Researcher: The target is a death domain-containing protein from Autobranchia.

Target sequence: MSVKPGTKVEPKRSLSAASKKPKESAVLSDGSLAILAREISLDKLNGLVLCMYLNIPNTTIVQASNDATPRGLIDATDTAKIETTQKLLLLWKQLRVGKKEKDNVKELETALREMGKAEIADIIHDKDANNVELSSEALSSA

Starting minibinder: NESPLEAYRRALREAAEARAQDTAFYARENGGYVTPEQQARIDDYYRTMQEKGLRRLKELLRERRAAGLPLQ

Predicted structure:
Amino acid sequence: MSVKPGTKVEPKRSLSAASKKPKESAVLSDGSLAILAREISLDKLNGLVLCMYLNIPNTTIVQASNDATPRGLIDATDTAKIETTQKLLLLWKQLRVGKKEKDNVKELETALREMGKAEIADIIHDKDANNVELSSEALSSA
Amino acid sequence: NESPLEAYRRALREAAEARAQDTAFYARENGGYVTPEQQARIDDYYRTMQEKGLRRLKELLRERRAAGLPLQ
């Protein structure tokens, strides 16, 4: 591991984990983000808070909220809140095209920790390490 | 006394109610019709208030985190 080869070539290292880095991370699949949106949106306005910590522009958040309900998220049903968060997370992923998937996962973990959802961030970290999608069972324990 | 999220929710409710009231007022004044220009101005103003509310919410949450206070 030390030095060699590739360094700085680098291997690069490692990379840890070299050859799989370019692929989409399983925790960022559309299905995983849909499950995250469902779990984070059921309490208060946590879906909106997550989107703010992911630095999604306020204009985008307002537009998605108004597209989902006539009054934004005031008296929104759980379905409308989940759909809004899911749409915004998918847009966030689209804005990150060309970035390394490990950086995107780290950004998501950081946002969740900053908003006080460290248990969910830990689950995402573990699932990403095992290259496994998120599941409702894993997140409902958080 | 009011948390940052509660304040945002109240501001959002007030903006949406004002939007609905302005829309109804112009409809009554115009025989049941709000012109596209009137509707666009009403929507744009209240969309601006929604965006301002989000900006304020982010500021308040950042301040609470820096002060070591719970976010909710």
């Amino acid at each position: 591991m030390s030095v060699k080869p590739g360094t700085k070539v680098e291997p690069k290292r490692s990379l840890s984990a070299a050859s799989k880095k370019p692929k989409e991370s399983a925790v960022l699949s559309d299905g995983s983000l849909a499950i995250l949106a469902r779990e984070i949106s059921l309490d208060k306005l946590n879906g909106l808070v997550l989107c703010m910590y992911l630095n999604i522009p306020n204009t985008t958040i307002v537009q998605a909220s108004n597209d989902a309900t006539p009054r934004g998220l005031i008296d929104a049903t759980d379905t409308a809140k989940i759909e809004t968060t899911q749409k915004l997370l998918l847009l966030w992923k689209q804005l990150r095209v060309g970035k390394k998937e490990k950086d995107n996962v780290k950004e998501l973990e950081t946002a969740l920790r900053e908003m006080g959802k460290a248990e969910i961030a830990d689950i995402i970290h573990d699932k990403d390490a095992n290259n496994v999608e998120l599941s409702s069972e894993a997140l409902s324990s958080a | 006394n009011e948390s940052p999220l509660e304040a945002y929710r109240r501001a959002l409710r007030e903006a949406a109610e004002a939007r609905a009231q302005d829309t109804a007022f112009y409809a009554r004044e115009n025989g049941g019709y709000v012109t596209p220009e009137q509707q666009a101005r009403i929507d744009d103003y209240y969309r601006t208030m929604q965006e301002k509310g989000l900006r304020r919410l982010k500021e308040l949450l950042r301040e609470r985190r820096a002060a070591g206070l719970p976010l909710q």

Modeller: All structures and binding outcomes here are computed predictions, with no measurements behind them.

Researcher: Binder Glu51, in helix 2, rests against target Thr59 and Val62. Before I order Glu51 to Phe, does it hurt binding?

Modeller: Yes, predicted binding suffers badly. No reliable pose emerges, so I can only infer that an aromatic ring suits this spot less than a flexible, charged side chain.

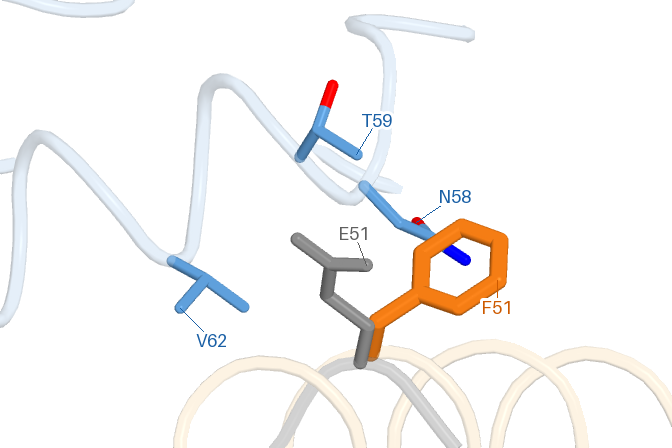
Binder Glu51 to Phe, with the old side chain gray, the new one orange, and target Asn58, Thr59 and Val62 blue. The close-ups each come from a single predicted structure, whose polar contacts are dashed; only those that persist from model to model count as bonds in the text.

Researcher: The binder's loop residue Leu71 touches target Met115. Would Leu71 to Ser strengthen binding?

Modeller: No, it is predicted to weaken, and the binder's placement becomes uncertain. Serine is probably too small and polar to cover the methionine.

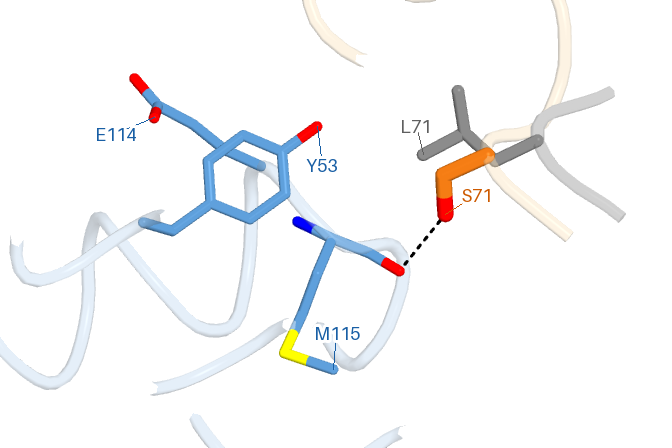
Binder Leu71 to Ser, with target Tyr53, Glu114 and Met115.

Researcher: Binder Arg9, in helix 1, grazes target Ile74. What happens with Arg9 to Tyr?

Modeller: Predicted binding decreases. The tyrosine lies against target Leu45 and Ile74, and binder Gln72 reaches target Lys44, so the contacts don't explain the loss.

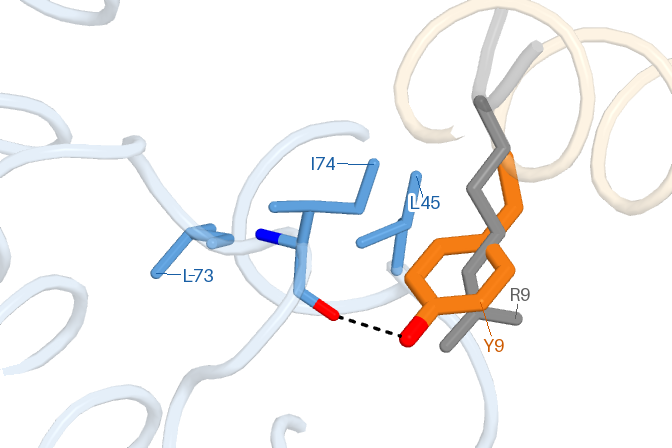
Binder Arg9 to Tyr, with target Leu45, Leu73 and Ile74.

Researcher: Predict how Arg9 to Ala, Tyr46 to Trp and Lys58 to Leu together affect complex formation. Binder Arg9 skims target Ile74, Tyr46 has no steady partner, and Lys58 touches target Met52 and hydrogen-bonds to Asn55.

Modeller: It is predicted to be strongly favoured, and this variant becomes the running best. Ala9 touches target Ile74, Trp46 hydrogen-bonds to target Asn66 and the Pro70 backbone, and Leu58 sits against target Met52 and Tyr53. Better hydrophobic cover and the new hydrogen bonds may both help, but no single change can take the credit.

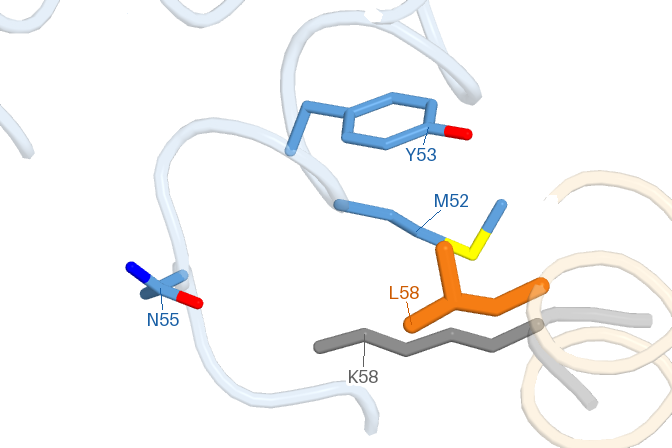
Binder Lys58 to Leu, with target Met52, Tyr53 and Asn55.

Researcher: On that new background, do Trp46 to Met, Gln50 to Met and Leu71 to Pro hurt? Binder Trp46 has those hydrogen bonds, Gln50 touches target Val62 and also bonds to Asn66, and Leu71 meets target Met115.

Modeller: Yes, modelled binding suffers greatly. The pose shifts: Met46 meets target Ile74, Met50 only brushes that loop, and Pro71 touches target Val49 and Met115. Losing both hydrogen bonds to target Asn66 plausibly contributes.

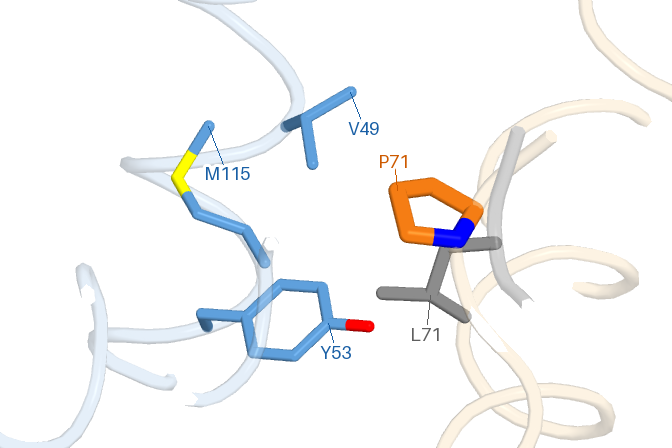
Binder Leu71 to Pro, with target Val49, Tyr53 and Met115, the old binder overlaid on the new pose.

Researcher: Would Gln50 to Met, Leu58 to Ala and Leu71 to Pro strengthen binding? On the target, the glutamine contacts Val62 and Asn66, the first leucine Met52 and Tyr53, and the second Met115.

Modeller: No, it is expected to weaken sharply, with no dependable pose. Disturbing several separate footholds may be too much, though their effects can't be separated.

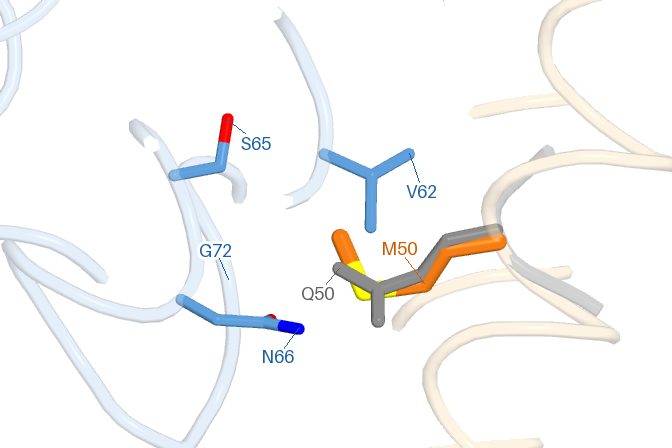
Binder Gln50 to Met, with target Val62, Ser65, Asn66 and Gly72.

Researcher: Binder Arg65 leans on target Glu114 and hydrogen-bonds to its backbone. What happens if I introduce Arg65 to Met?

Modeller: Computed binding falls steeply. The binder takes a different pose, with Met65 on target Met52 and Tyr53. Methionine's side chain cannot donate that hydrogen bond, which probably helps position this end of helix 2.

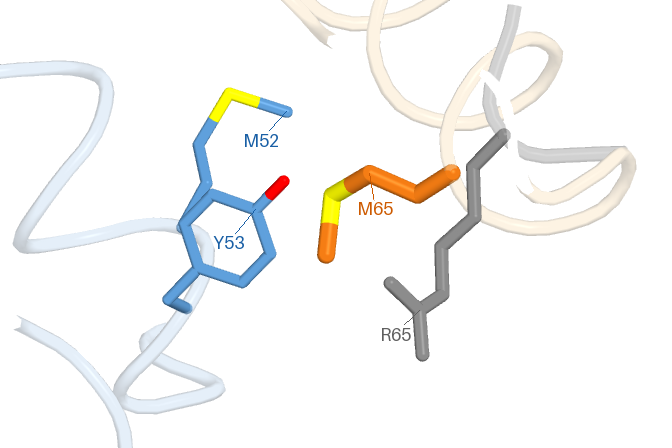
Binder Arg65 to Met, with target Met52 and Tyr53, the old binder overlaid on the new pose.

Researcher: Binder Arg47 only brushes target Val62. How does Arg47 to Asn affect complex formation?

Modeller: It is predicted to be strongly disfavoured. Asn47 touches target Val62 and hydrogen-bonds to Asn66, and binder Glu51 gains contact with target Asn58. However, binder Tyr8 loses target Leu48 and Ile74, and binder Ala9 also loses Ile74. The gains on helix 2 may come at helix 1's expense.

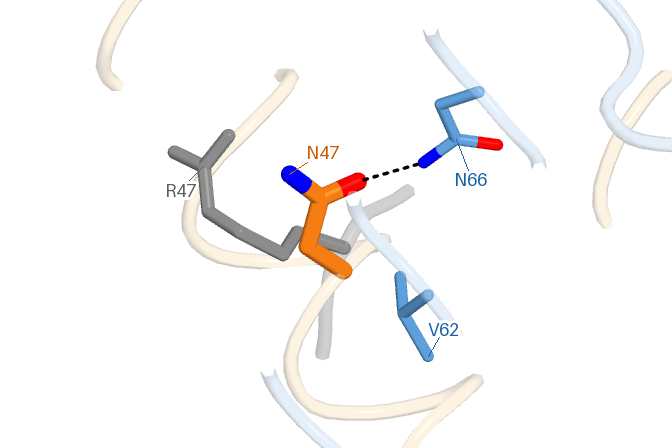
Binder Arg47 to Asn, with target Val62 and Asn66.

Researcher: Do Arg13 to Met, Arg55 to Ser and Leu58 to Ala hurt? Binder Arg13 touches target Ile74 and forms a salt bridge with Asp75, Arg55 grazes target Asn58, and Leu58 covers target Met52 and Tyr53.

Modeller: Yes, predicted binding suffers heavily. Met13 keeps target Ile74 and Ser55 hydrogen-bonds to target Asn58, but Ala58 hardly reaches target Met52. The lost salt bridge and hydrophobic cover probably outweigh the new bond.

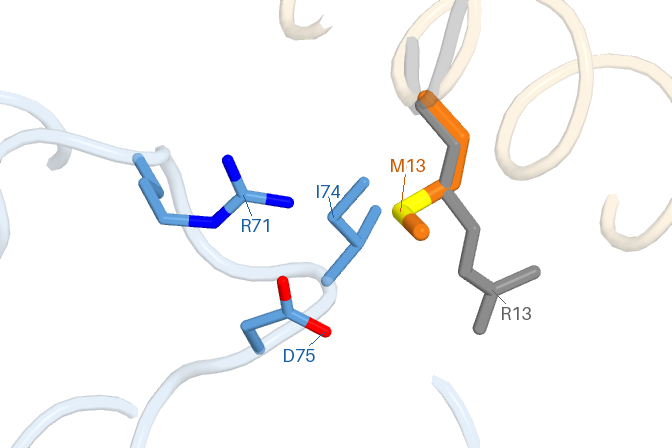
Binder Arg13 to Met, with target Arg71, Ile74 and Asp75.

Researcher: Would binding get stronger with Glu51 to Leu, Arg55 to Lys and Leu71 to Met? On the target, the glutamate touches Thr59 and Val62, the arginine skims Asn58, and the leucine meets Met115.

Modeller: No, it is predicted to weaken. In a different pose, Leu51 contacts target Val62, Asn66 and Leu73, Lys55 grazes target Val62, and Met71 sits on target Val49. These contacts seem a poor trade for the old ones.

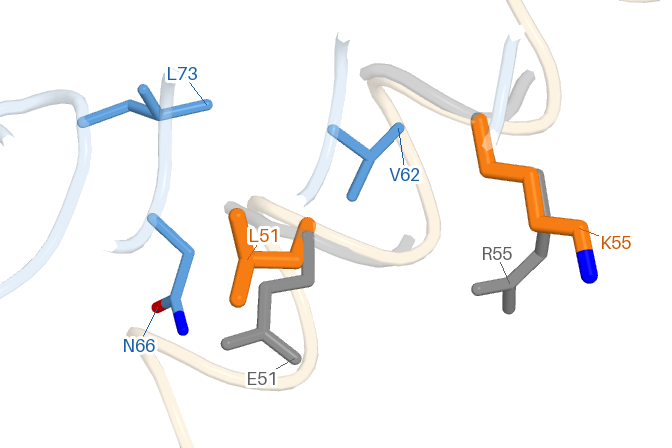
Binder Glu51 to Leu and Arg55 to Lys, with target Val62, Asn66 and Leu73, the old binder overlaid on the new pose.

Researcher: What happens with Glu51 to Leu alone, replacing the side chain beside target Thr59 and Val62?

Modeller: Modelled binding decreases. The pose again differs, with Leu51 on target Val62 and Asn66. Since phenylalanine also fares poorly, the glutamate may keep the helix aligned by favouring a partly exposed spot near target Thr59.

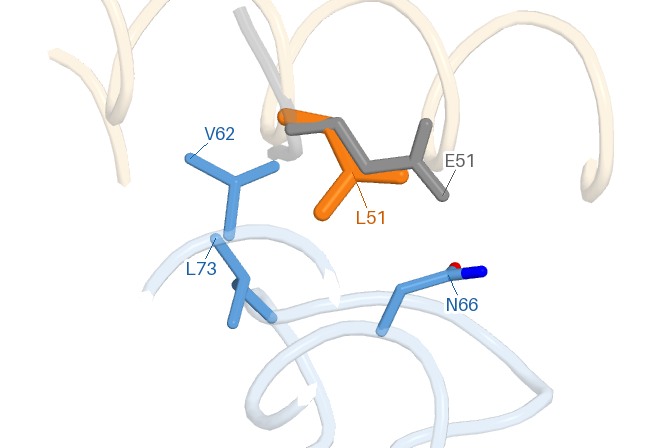
Binder Glu51 to Leu, with target Val62, Asn66 and Leu73, the old binder overlaid on the new pose.

Researcher: Predict the outcome of Leu5 to Tyr, Tyr8 to Trp and Arg13 to Trp. Binder Leu5 touches target Lys44, Tyr8 sits among target Leu45, Leu48 and Ile74, and Arg13 engages target Ile74 and Asp75.

Modeller: Complex formation is predicted to be much less favourable. The pose shifts, with Tyr5 on target Lys44 and Leu45. Trp8 keeps only target Leu45, and Trp13 only target Ile74, while binder Trp46 loses its bond to target Asn66. Together, the rings may be too bulky for this face.

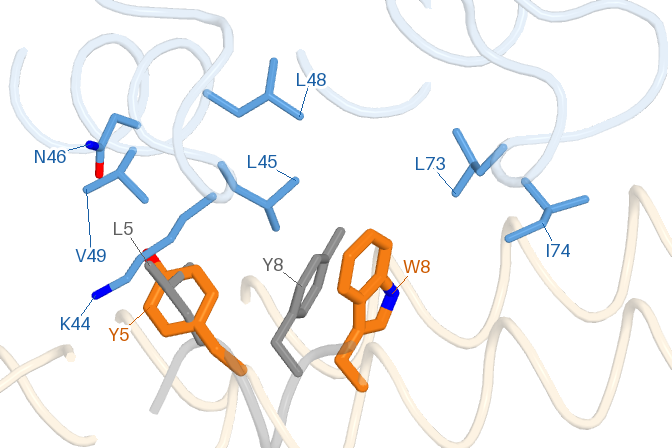
Binder Leu5 to Tyr and Tyr8 to Trp, with target residues including Lys44, Leu45, Leu48 and Ile74.

Researcher: Binder Gln50 rests on target Val62 and hydrogen-bonds to Asn66. Before Gln50 to Leu goes on the order sheet, does it hurt?

Modeller: Yes, predicted binding suffers severely. The binder sits differently, and Leu50 finds no lasting partner. Leucine is similar in size but lacks the amide, suggesting that the hydrogen bond matters.

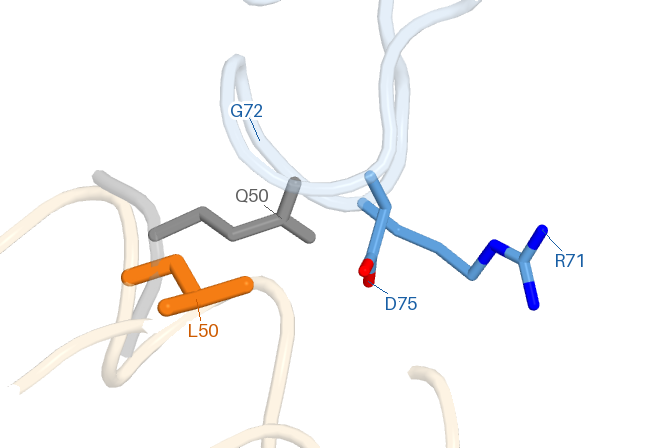
Binder Gln50 to Leu, with target Arg71, Gly72 and Asp75, the old binder overlaid on the new pose.

Researcher: Would Ala9 to Lys, Arg62 to Ala and Arg65 to Pro strengthen binding? Binder Ala9 touches target Ile74, Arg62 grazes target Tyr53, and Arg65 bonds to the target's Glu114 backbone.

Modeller: No, it is expected to weaken greatly, and the binder can't be placed reliably. Proline removes the arginine's hydrogen bond and tends to break helices, so it is a suspect, though the other changes may contribute.

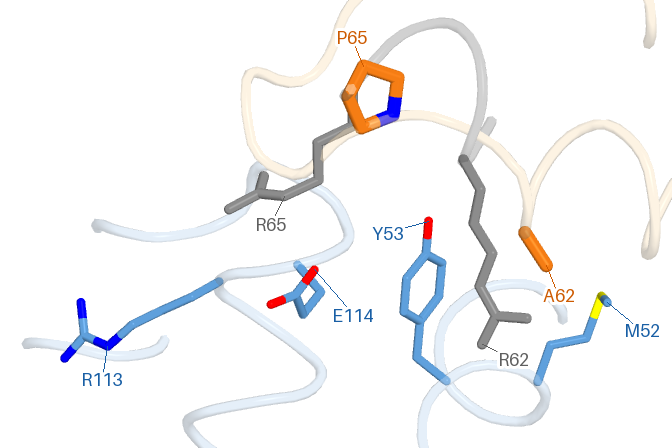
Binder Arg65 to Pro and Arg62 to Ala, with target Met52, Tyr53, Arg113 and Glu114.

Researcher: What happens with Glu51 to Ile, Leu58 to Asp and Arg65 to His? On the target, the glutamate contacts Thr59 and Val62, the leucine Met52 and Tyr53, and the arginine Glu114.

Modeller: Computed binding drops sharply. Ile51 keeps the same neighbours, Asp58 retains only target Met52, and His65 touches target Glu114 without the hydrogen bond. Binder Trp46 also loses its bond to target Asn66. The missing bonds and a charge against a hydrophobic patch are plausible costs.

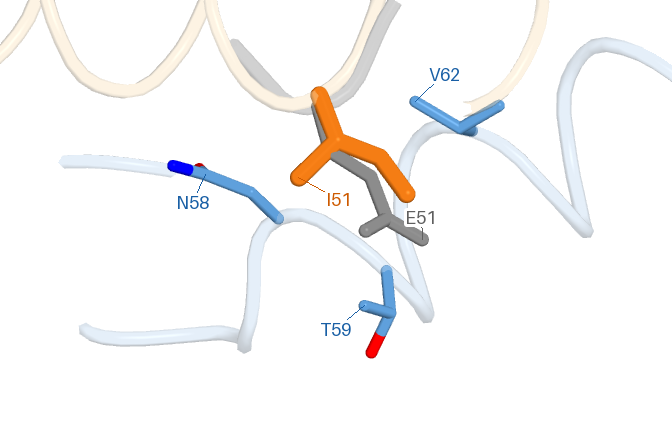
Binder Glu51 to Ile, with target Asn58, Thr59 and Val62.

Researcher: Binder Ala16, in helix 1, makes no consistent target contact. Predict the effect of Ala16 to Phe on complex formation.

Modeller: It is predicted to be favoured, making this the running best. Phe16 lies against target Pro70 and Arg71, and binder Arg47 settles onto target Val62. Binder Ala9 loses target Ile74, and Trp46 its bond to the target's Pro70 backbone. The ring probably more than compensates by covering a loop that alanine cannot reach.

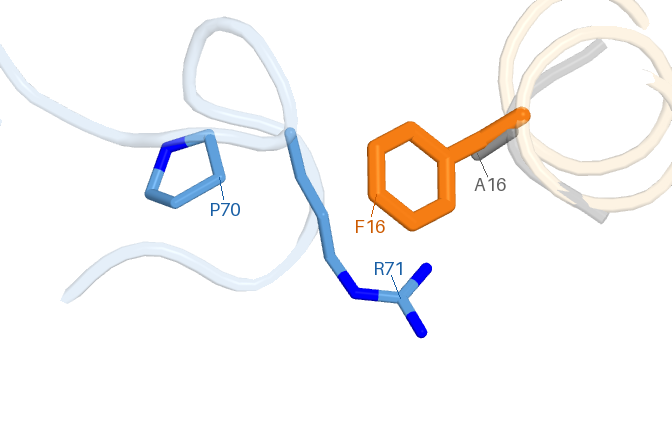
Binder Ala16 to Phe, with target Pro70 and Arg71.

Researcher: From there, do Phe16 to Arg, Arg55 to Gly and Leu58 to Ile hurt? Binder Phe16 covers target Pro70 and Arg71, Arg55 skims target Asn58, and Leu58 contacts target Met52 and Tyr53.

Modeller: Yes, predicted binding suffers badly, leaving no trustworthy pose. Arg16 might repel target Arg71, while glycine and the beta-branched isoleucine could unsettle helix 2. Their shares are unknown.

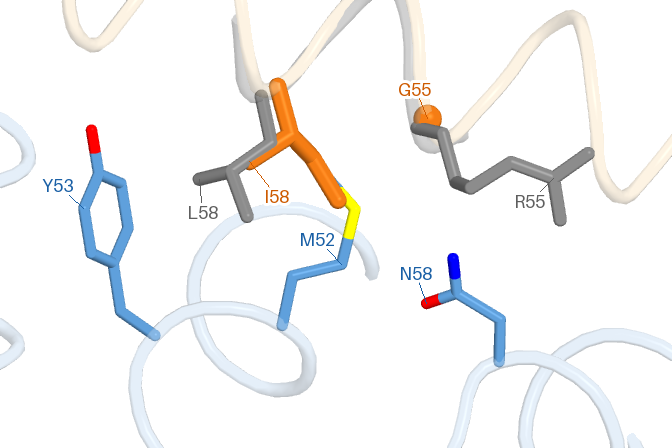
Binder Leu58 to Ile and Arg55 to Gly, with target Met52, Tyr53 and Asn58, the variant overlaid on the earlier design's pose.

Researcher: Which design is best overall?

Modeller: The one carrying Arg9 to Ala, Ala16 to Phe, Tyr46 to Trp and Lys58 to Leu. Its interface is confidently modelled, and its predicted binding is far better than the starting design's.

Final sequence: NESPLEAYARALREAFEARAQDTAFYARENGGYVTPEQQARIDDYWRTMQEKGLRRLLELLRERRAAGLPLQ

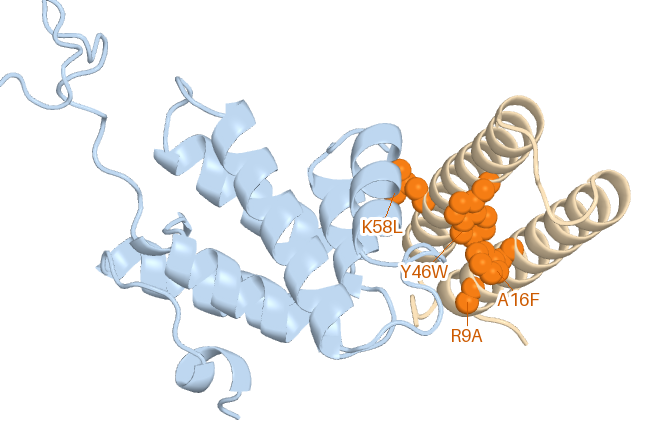
The whole final complex, with the target pale blue, the binder pale orange, and side chains that differ from the start as orange spheres.

Researcher: What does this target want from a binder?

Modeller: The predictions favour hydrophobic cover held in place by polar anchors. On helix 1, binder Leu5, Tyr8 and Leu12 cover the target surface around Leu45, Leu48 and Ile74, and an aromatic ring at 16 reaches target Pro70 and Arg71. Binder leucines 54, 57, 58 and 61 cover the patch around target Val49, Met52 and Tyr53, while binder Leu71 meets target Met115.

For anchors, they favour binder Gln50 and Trp46 hydrogen-bonding to target Asn66, binder Glu51 beside target Thr59 and Val62, and binder Arg65 bonding to the target backbone, at Arg113 in the final model. They also prefer arginine to asparagine at binder position 47.

They disfavour hydrophobic replacements at binder positions 50, 51 and 65, serine at 71 and tyrosine at 9. Less certainly, because those changes come in groups, they argue against alanine or aspartate at 58, bulkier rings at 5, 8 and 13 together, and proline or glycine within helix 2.